The target was a glutaredoxin family protein from Aquirhabdus.

Target sequence: MTWILYATQGCHLCENATLLLQQLAMARFVDWYHQDIIDLAQEETERLGLFIPVLKIKHEEHHWPFSLVELIQWHQEQHQTAVQIPSEILKSTD

Starting minibinder sequence: KASRREYRRILRQFKRHLKRFMRNASAYRRKVRAARRRGESSESEAEREFREMFRKILKIARKLRKASTSKELRKEYKRLARKLFAAWDFIRQ

A model of the two together, with the target as the first chain:
């Protein structure tokens, strides 16, 4: 699953987000790419411009600030959603 | 002709608001930072005020984008819009 970082030129908070994502990519946790908001449709440019950097994971948008811990948790949540847990394990009294 | 006159009118309006916003960005950032130290769990009134100022300038930018009917005008719009986003980013740091 490829993550999308919404950003634009001259955005220093976006540079901070990029550094975090580069660390995860070096560890082979995530694939991601930059999307310059200036190249989006007008409504999306305006909407996202209020909050950049914005990290899109599947159907969810996450606004800055976010940390490495949160990025790892979101990655784990995606992986966990793909895993089916047997009902026997979910019952702690059995 | 009317389109070009319209673009230049909007451009002057946008530049006025952008210059004022950029000129005051350091003061706005100091207020935002001070408010964050006092209230960590919610957006401060200062942050909300500057966001509303930014939104008003964005509405002018919307009009400028619509009026930027040539490749050259579109490039000018993009350059100015990026300055607005950079100023807002600076305030939020």
């Amino acid at each position: 699953m490829t993550w999308i970082l919404y950003a634009t030129q001259g955005c220093h908070l976006c540079e901070n987000a990029t550094l975090l994502l580069q660390q995860l990519a070096m560890a082979r946790f995530v694939d991601w790419y930059h999307q310059d908001i200036i190249d989006l449709a007008q409504e999306e440019t305006e909407r996202l411009g209020l909050f950049i950097p914005v990290l899109k994971i599947k159907h969810e948008e996450h606004h800055w600030p976010f940390s490495l811990v949160e990025l790892i948790q979101w990655h784990q949540e995606q992986h966990q959603t793909a895993v089916q847990i047997p009902s026997e394990i979910l019952k702690s009294t059995d | 002709k009317a389109s070009r006159r319209e673009y230049r009118r909007i451009l002057r309006q946008f530049k006025r608001h952008l210059k004022r916003f950029m000129r005051n960005a350091s003061a706005y950032r100091r207020k935002v930072r001070a408010a964050r130290r006092r209230g960590e769990s919610s957006e401060s009134e200062a942050e909300r005020e500057f966001r509303e100022m930014f939104r008003k300038i964005l509405k002018i930018a919307r009009k400028l984008r619509k009026a930027s009917t040539s490749k050259e005008l579109r490039k000018e719009y993009k350059r100015l819009a990026r300055k607005l986003f950079a100023a807002w980013d600076f305030i939020r740091q």

Binding was never measured, and every structure and effect described here is a computed prediction.

The first variant combined the binder mutations R62D and A86R, and its predicted affinity was far lower. In helix 2, Arg62 had formed a salt bridge with target Glu46, whereas Asp62 touched only target Gln42 and may have been repelled by the glutamate. In helix 3, Arg86 lay against target Gly10, which the alanine had only grazed. Either mutation could have caused the decline.

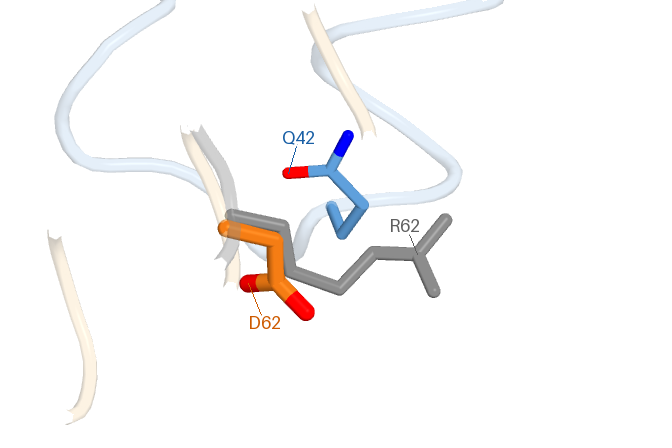
R62D near target Gln42, with the old binder overlaid on the new pose; in close-ups, old side chains are gray, new ones orange and target residues blue. Here and below, any dashes link polar atoms that lie close in one sampled model; the text follows the consensus of the predictions, so the two can differ.

Pairing F54N with R92K was predicted to diminish binding sharply. Phe54 in helix 2 had covered target Gly49 and Leu50, but the small, polar asparagine hardly reached Leu50, and binder Arg51 and Arg55 also lost that leucine. In helix 3, Lys92 still hydrogen-bonded to the target backbone but gave up arginine's packing against target Phe51. Both mutations thus uncovered hydrophobic surface, a plausible cost.

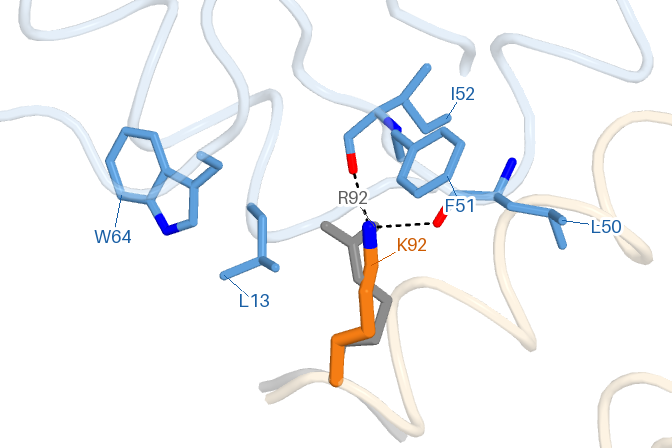
R92K with target Leu13, Leu50, Phe51, Ile52 and Trp64.

With L58F and R65H, both in helix 2, predicted binding was weaker. Phe58 extended the leucine's contact with target Glu46 to Gln42 and Thr45. His65, however, replaced arginine's hydrogen bonds to target Thr45 and the Leu40 backbone with one to Gln42. Histidine may have been too short, although the bulkier Phe58 could also have contributed.

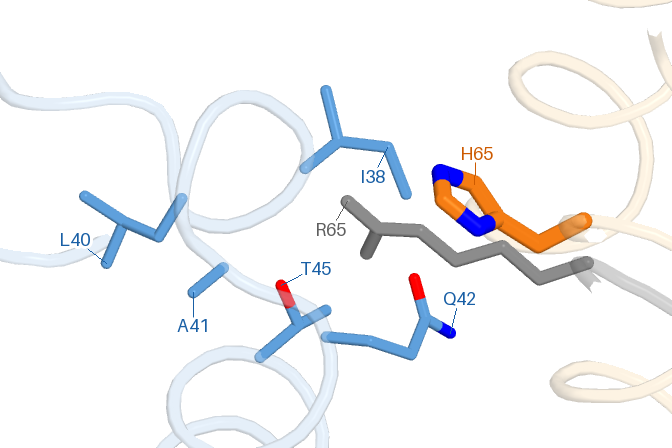
R65H with target Ile38, Leu40, Ala41, Gln42 and Thr45.

R55I together with F85M left predicted affinity about the same. Ile55 kept the arginine's contact with target Leu50 and added Glu46. In helix 3, Phe85 had rested on target Thr8, Ile37, Thr45 and Gly49, whereas Met85 met Thr8, Gly10, Cys11 and Ile52. The pose shifted, and new helix 2 contacts may have offset the lost salt bridge between binder Lys78 and target Asp39. The starting design was retained.

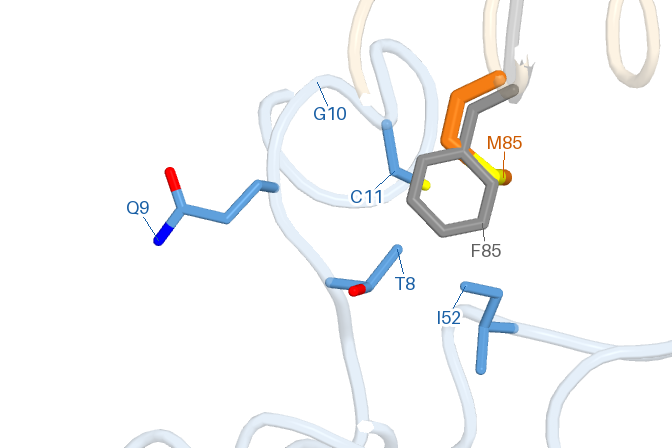
F85M with target Thr8, Gln9, Gly10, Cys11 and Ile52, with the old binder overlaid on the new pose.

For L58V with D89W, the predicted effect was strongly negative. Binder Leu58 had touched target Glu46, while Asp89 in helix 3 had accepted hydrogen bonds from the backbone of target His12 and Leu13. Tryptophan cannot accept such bonds through its side chain and may have been too large. The variant could not be placed reliably on the target, so this explanation remained tentative.

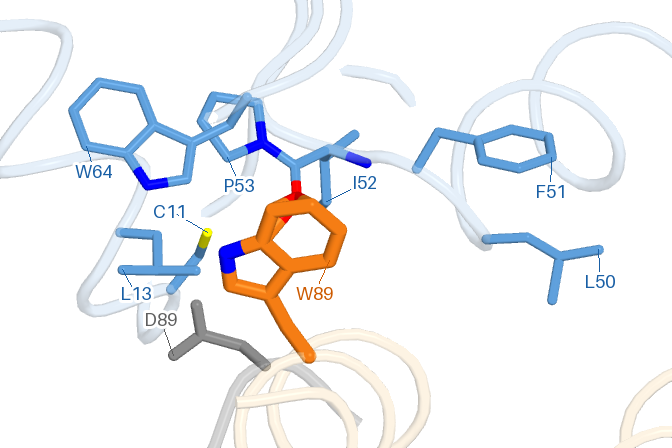
D89W with target Cys11, Leu13, Leu50, Phe51, Ile52, Pro53 and Trp64.

A86S and D89S, a helical turn apart, were together predicted to improve binding. Unlike alanine, Ser86 hydrogen-bonded to the backbone of target Gln9, and it sat closer against Gly10. Ser89 kept the contact with target Cys11 and the bond to the Leu13 backbone, though it lost His12. Small hydroxyl groups appeared to suit this stretch of accessible backbone, but their separate contributions were unresolved. This variant became the best design so far, and both serines were carried forward.

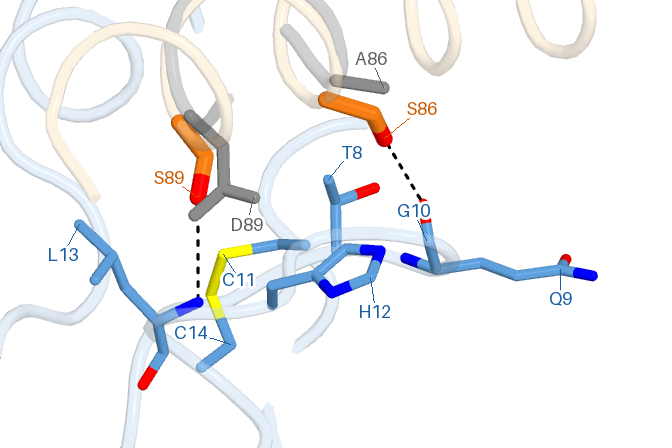
D89S and A86S with target Thr8, Gln9, Gly10, Cys11, His12, Leu13 and Cys14.

Introducing R65E and W88D into that design gave a much lower predicted affinity. Glu65 still touched target Gln42 but lacked arginine's hydrogen bonds to Leu40 and Thr45. In helix 3, Trp88 had lain against target Leu50 and bonded to its backbone, whereas Asp88 scarcely reached it. Each mutation replaced a large hydrogen-bond donor with a shorter acceptor, probably a poor partner for backbone carbonyls.

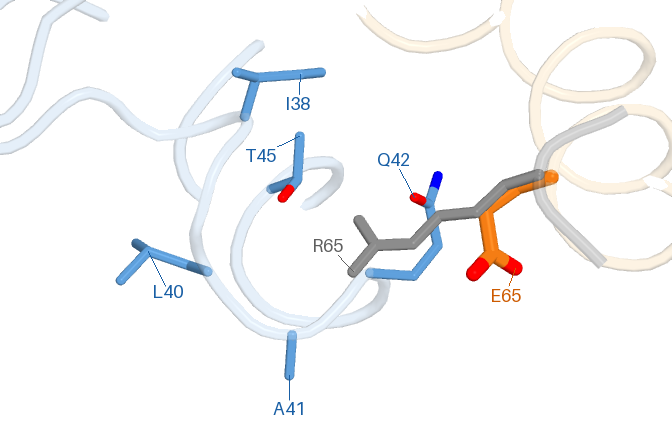
R65E with target Ile38, Leu40, Ala41, Gln42 and Thr45.

The variant carrying R62H and S89D was predicted to impair binding. His62 exchanged the salt bridge with target Glu46 for hydrogen bonds to Gln42 and Glu46. The restored Asp89 regained its bond to the target His12 backbone, but binder Ser86 lost its hold on target Gln9 and Gly10. Aspartate may have disturbed the nearby serine, though the histidine's role could not be separated.

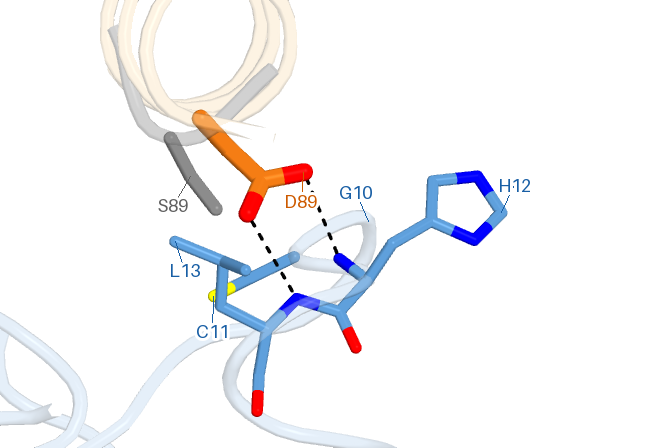
S89D with target Gly10, Cys11, His12 and Leu13.

A81K alone made predicted binding far weaker. Ala81 in helix 3 had only brushed target Ile38, and lysine packed against it. Meanwhile, binder Tyr77 lost Ile38, and binder Arg65 lost its hydrogen bonds to target Leu40 and Thr45. In this design, the long, charged side chain seemed to gain its contact at the expense of its neighbours.

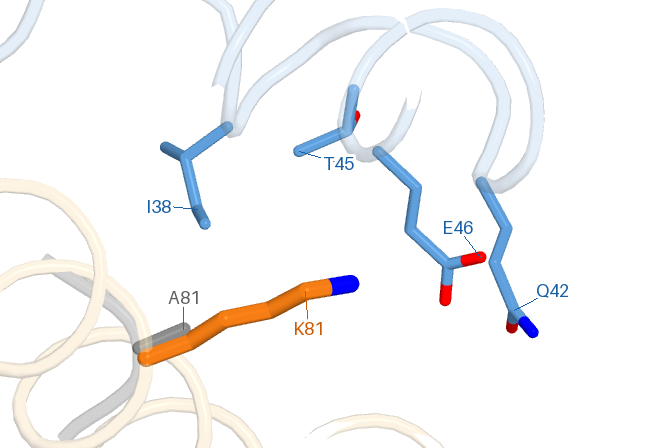
A81K with target Ile38, Gln42, Thr45 and Glu46.

Predicted affinity was lower with K78M and F85Y, both in helix 3. Met78 still lay against target Ile38 but, being uncharged, could not keep the salt bridge to Asp39. Tyr85 met the same target residues as phenylalanine, while helix 2 lost contacts with target Gly49 and Leu50. Either the missing charge or the need to accommodate a hydroxyl might have been responsible.

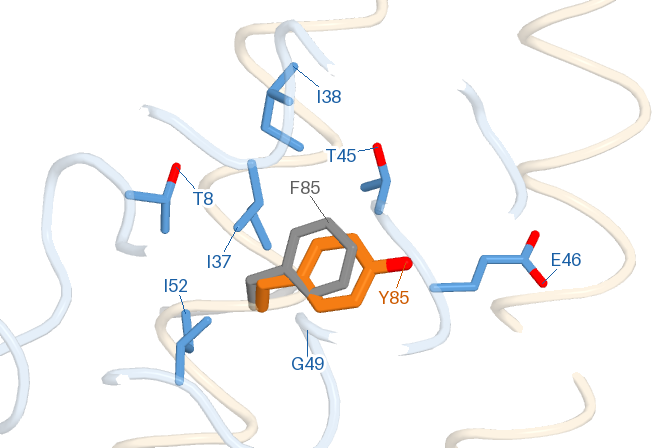
F85Y with target Thr8, Ile37, Ile38, Thr45, Glu46, Gly49 and Ile52.

The conservative mutation K59R in helix 2 had no appreciable predicted effect. Neither lysine nor arginine made a persistent contact with the target in this design, and the lysine was kept.

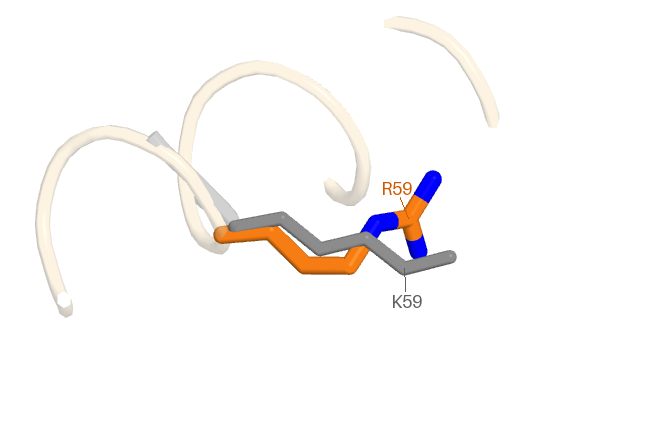
K59R, with no target residue near enough to be drawn.

Combining F85M with R92I was predicted to impair binding severely. Met85 retained only target Ile37 from the patch covered by phenylalanine. Ile92 lost arginine's packing on target Leu13 and Phe51 and its bonds to the Phe51 and Ile52 backbone, and binder Ser89 also disengaged. Because methionine had been tolerated earlier, suspicion fell on R92I, although that earlier variant had differed in both sequence and pose.

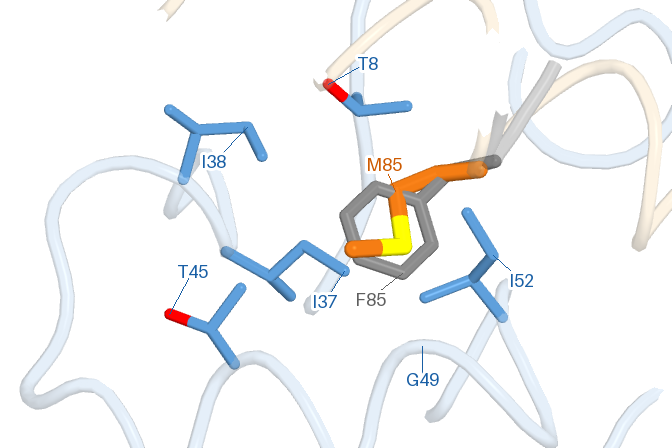
F85M with target Thr8, Ile37, Ile38, Thr45, Gly49 and Ile52.

R65K with R82N also had a strongly negative predicted effect. Lys65 preserved the charge but bonded to target Gln42 instead of Leu40 and Thr45, suggesting that arginine's branched set of donors mattered. In helix 3, Asn82 gained a hydrogen bond to target Thr8 but forfeited the salt bridge with Asp36 and the contact with Gln9. Helix 2 again loosened around target Gly49 and Leu50.

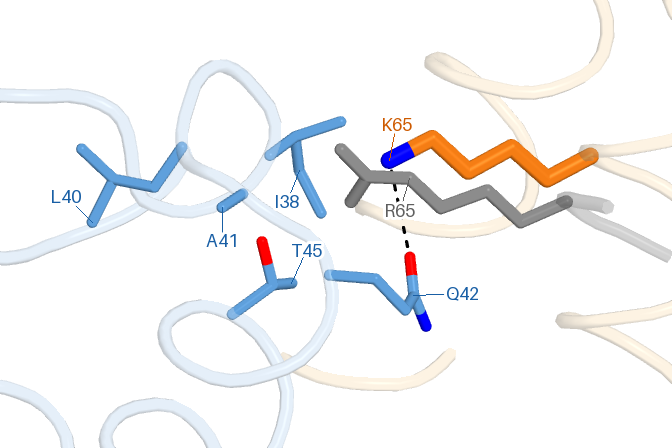
R65K with target Ile38, Leu40, Ala41, Gln42 and Thr45.

The single mutation R62L was predicted to boost binding. Leucine gave up the salt bridge with target Glu46 but packed against Gln42, Thr45 and Glu46, presumably along their nonpolar portions. Binder Lys59 took over the salt bridge and binder Arg51 reached target Phe51, although helix 3 lost some contacts. A charge at position 62 was therefore dispensable, and the earlier aspartate and histidine may simply have been too polar. This variant became the best design so far.

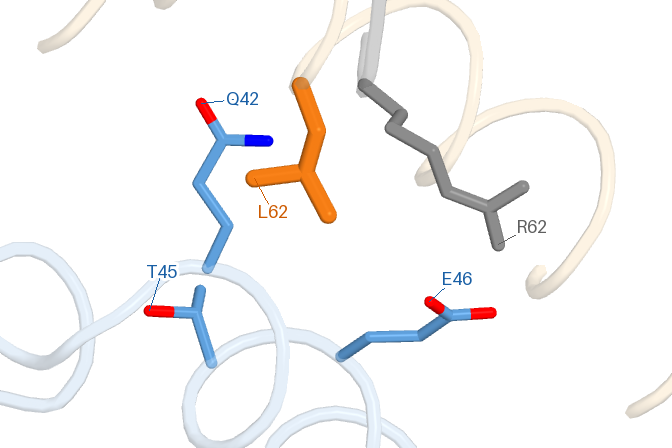
R62L with target Gln42, Thr45 and Glu46.

Predicted binding was essentially unchanged by Q13E in the binder's helix 1. Neither glutamine nor glutamate engaged the target consistently, which probably explained why the added charge mattered little. The mutation was not kept.

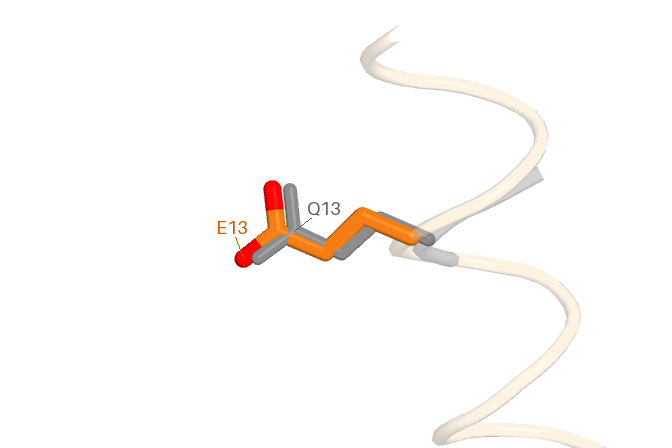
Q13E, with no target residue within drawing range.

K59R and A81K, now combined in the presence of Leu62, left predicted affinity about level. Arg59 maintained the salt bridge with target Glu46. Lys81 packed against target Ile38 and hydrogen-bonded to Thr8 and the Gln9 backbone, while binder Arg65 paired with target Asp39 and other helix 2 contacts were lost. These new polar partners may have spared Lys81 its earlier penalty, showing how an effect can depend on the surrounding sequence. Neither mutation was carried forward.

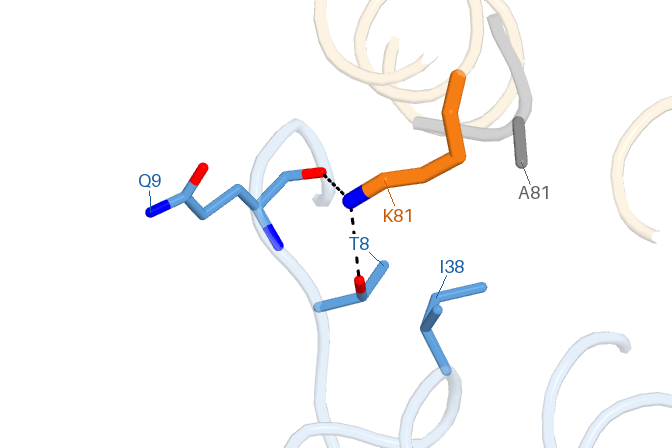
A81K with target Thr8, Gln9 and Ile38.

For S86T, the predicted effect was neutral. Binder Ser86 had by then shifted its hydrogen bond to the backbone of target Gly10, and threonine made the same bond. The extra methyl group seemed to add nothing, and serine was retained.

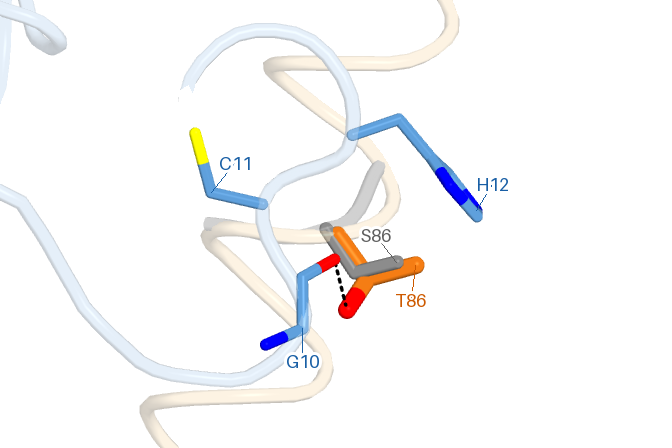
S86T with target Gly10, Cys11 and His12.

The best design overall carried R62L, A86S and D89S. It had a confidently modelled interface and a higher predicted affinity than the starting design.

Final minibinder sequence: KASRREYRRILRQFKRHLKRFMRNASAYRRKVRAARRRGESSESEAEREFREMFRKILKIALKLRKASTSKELRKEYKRLARKLFSAWSFIRQ

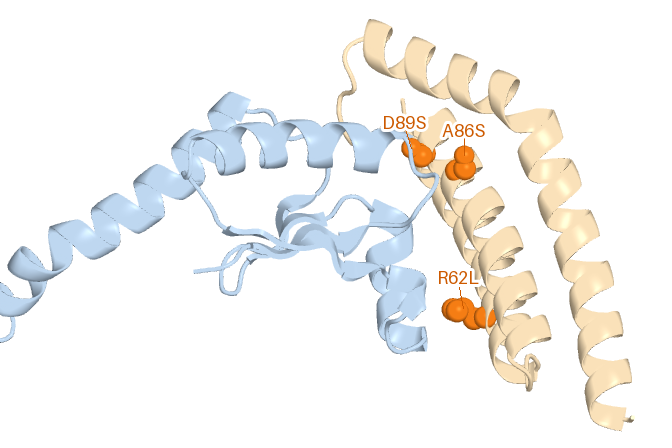
The final complex, with the target in pale blue, the binder in pale orange and side chains that differ from the start as orange spheres.

The predictions favored a binder that engaged this target through helices 2 and 3. Small hydroxyl side chains at binder positions 86 and 89 suited the target backbone from Gln9 to Leu13, and leucine at 62 suited the surface formed by target Gln42, Thr45 and Glu46. Large hydrophobic residues at binder positions 54, 85 and 88 lined the target around Gly49 and Leu50, with Phe85 also covering Ile37 and Ile38. Binder Arg65 and Arg92 donated hydrogen bonds to the target backbone, near Leu40 and at Phe51 and Ile52 respectively. Binder Lys59, Lys78 and Arg82 paired with target Glu46, Asp39 and Asp36.

The predictions disfavored variants that replaced Arg65 or Arg92, even with lysine, put small polar residues at 54 or 88, removed the positive charge at 78 or 82, or placed aspartate at 62 or tryptophan at 89. These mutations were all made in pairs, so their individual costs remained uncertain. Alanine was the safer choice at binder position 81, where lysine was predicted to be neutral at best.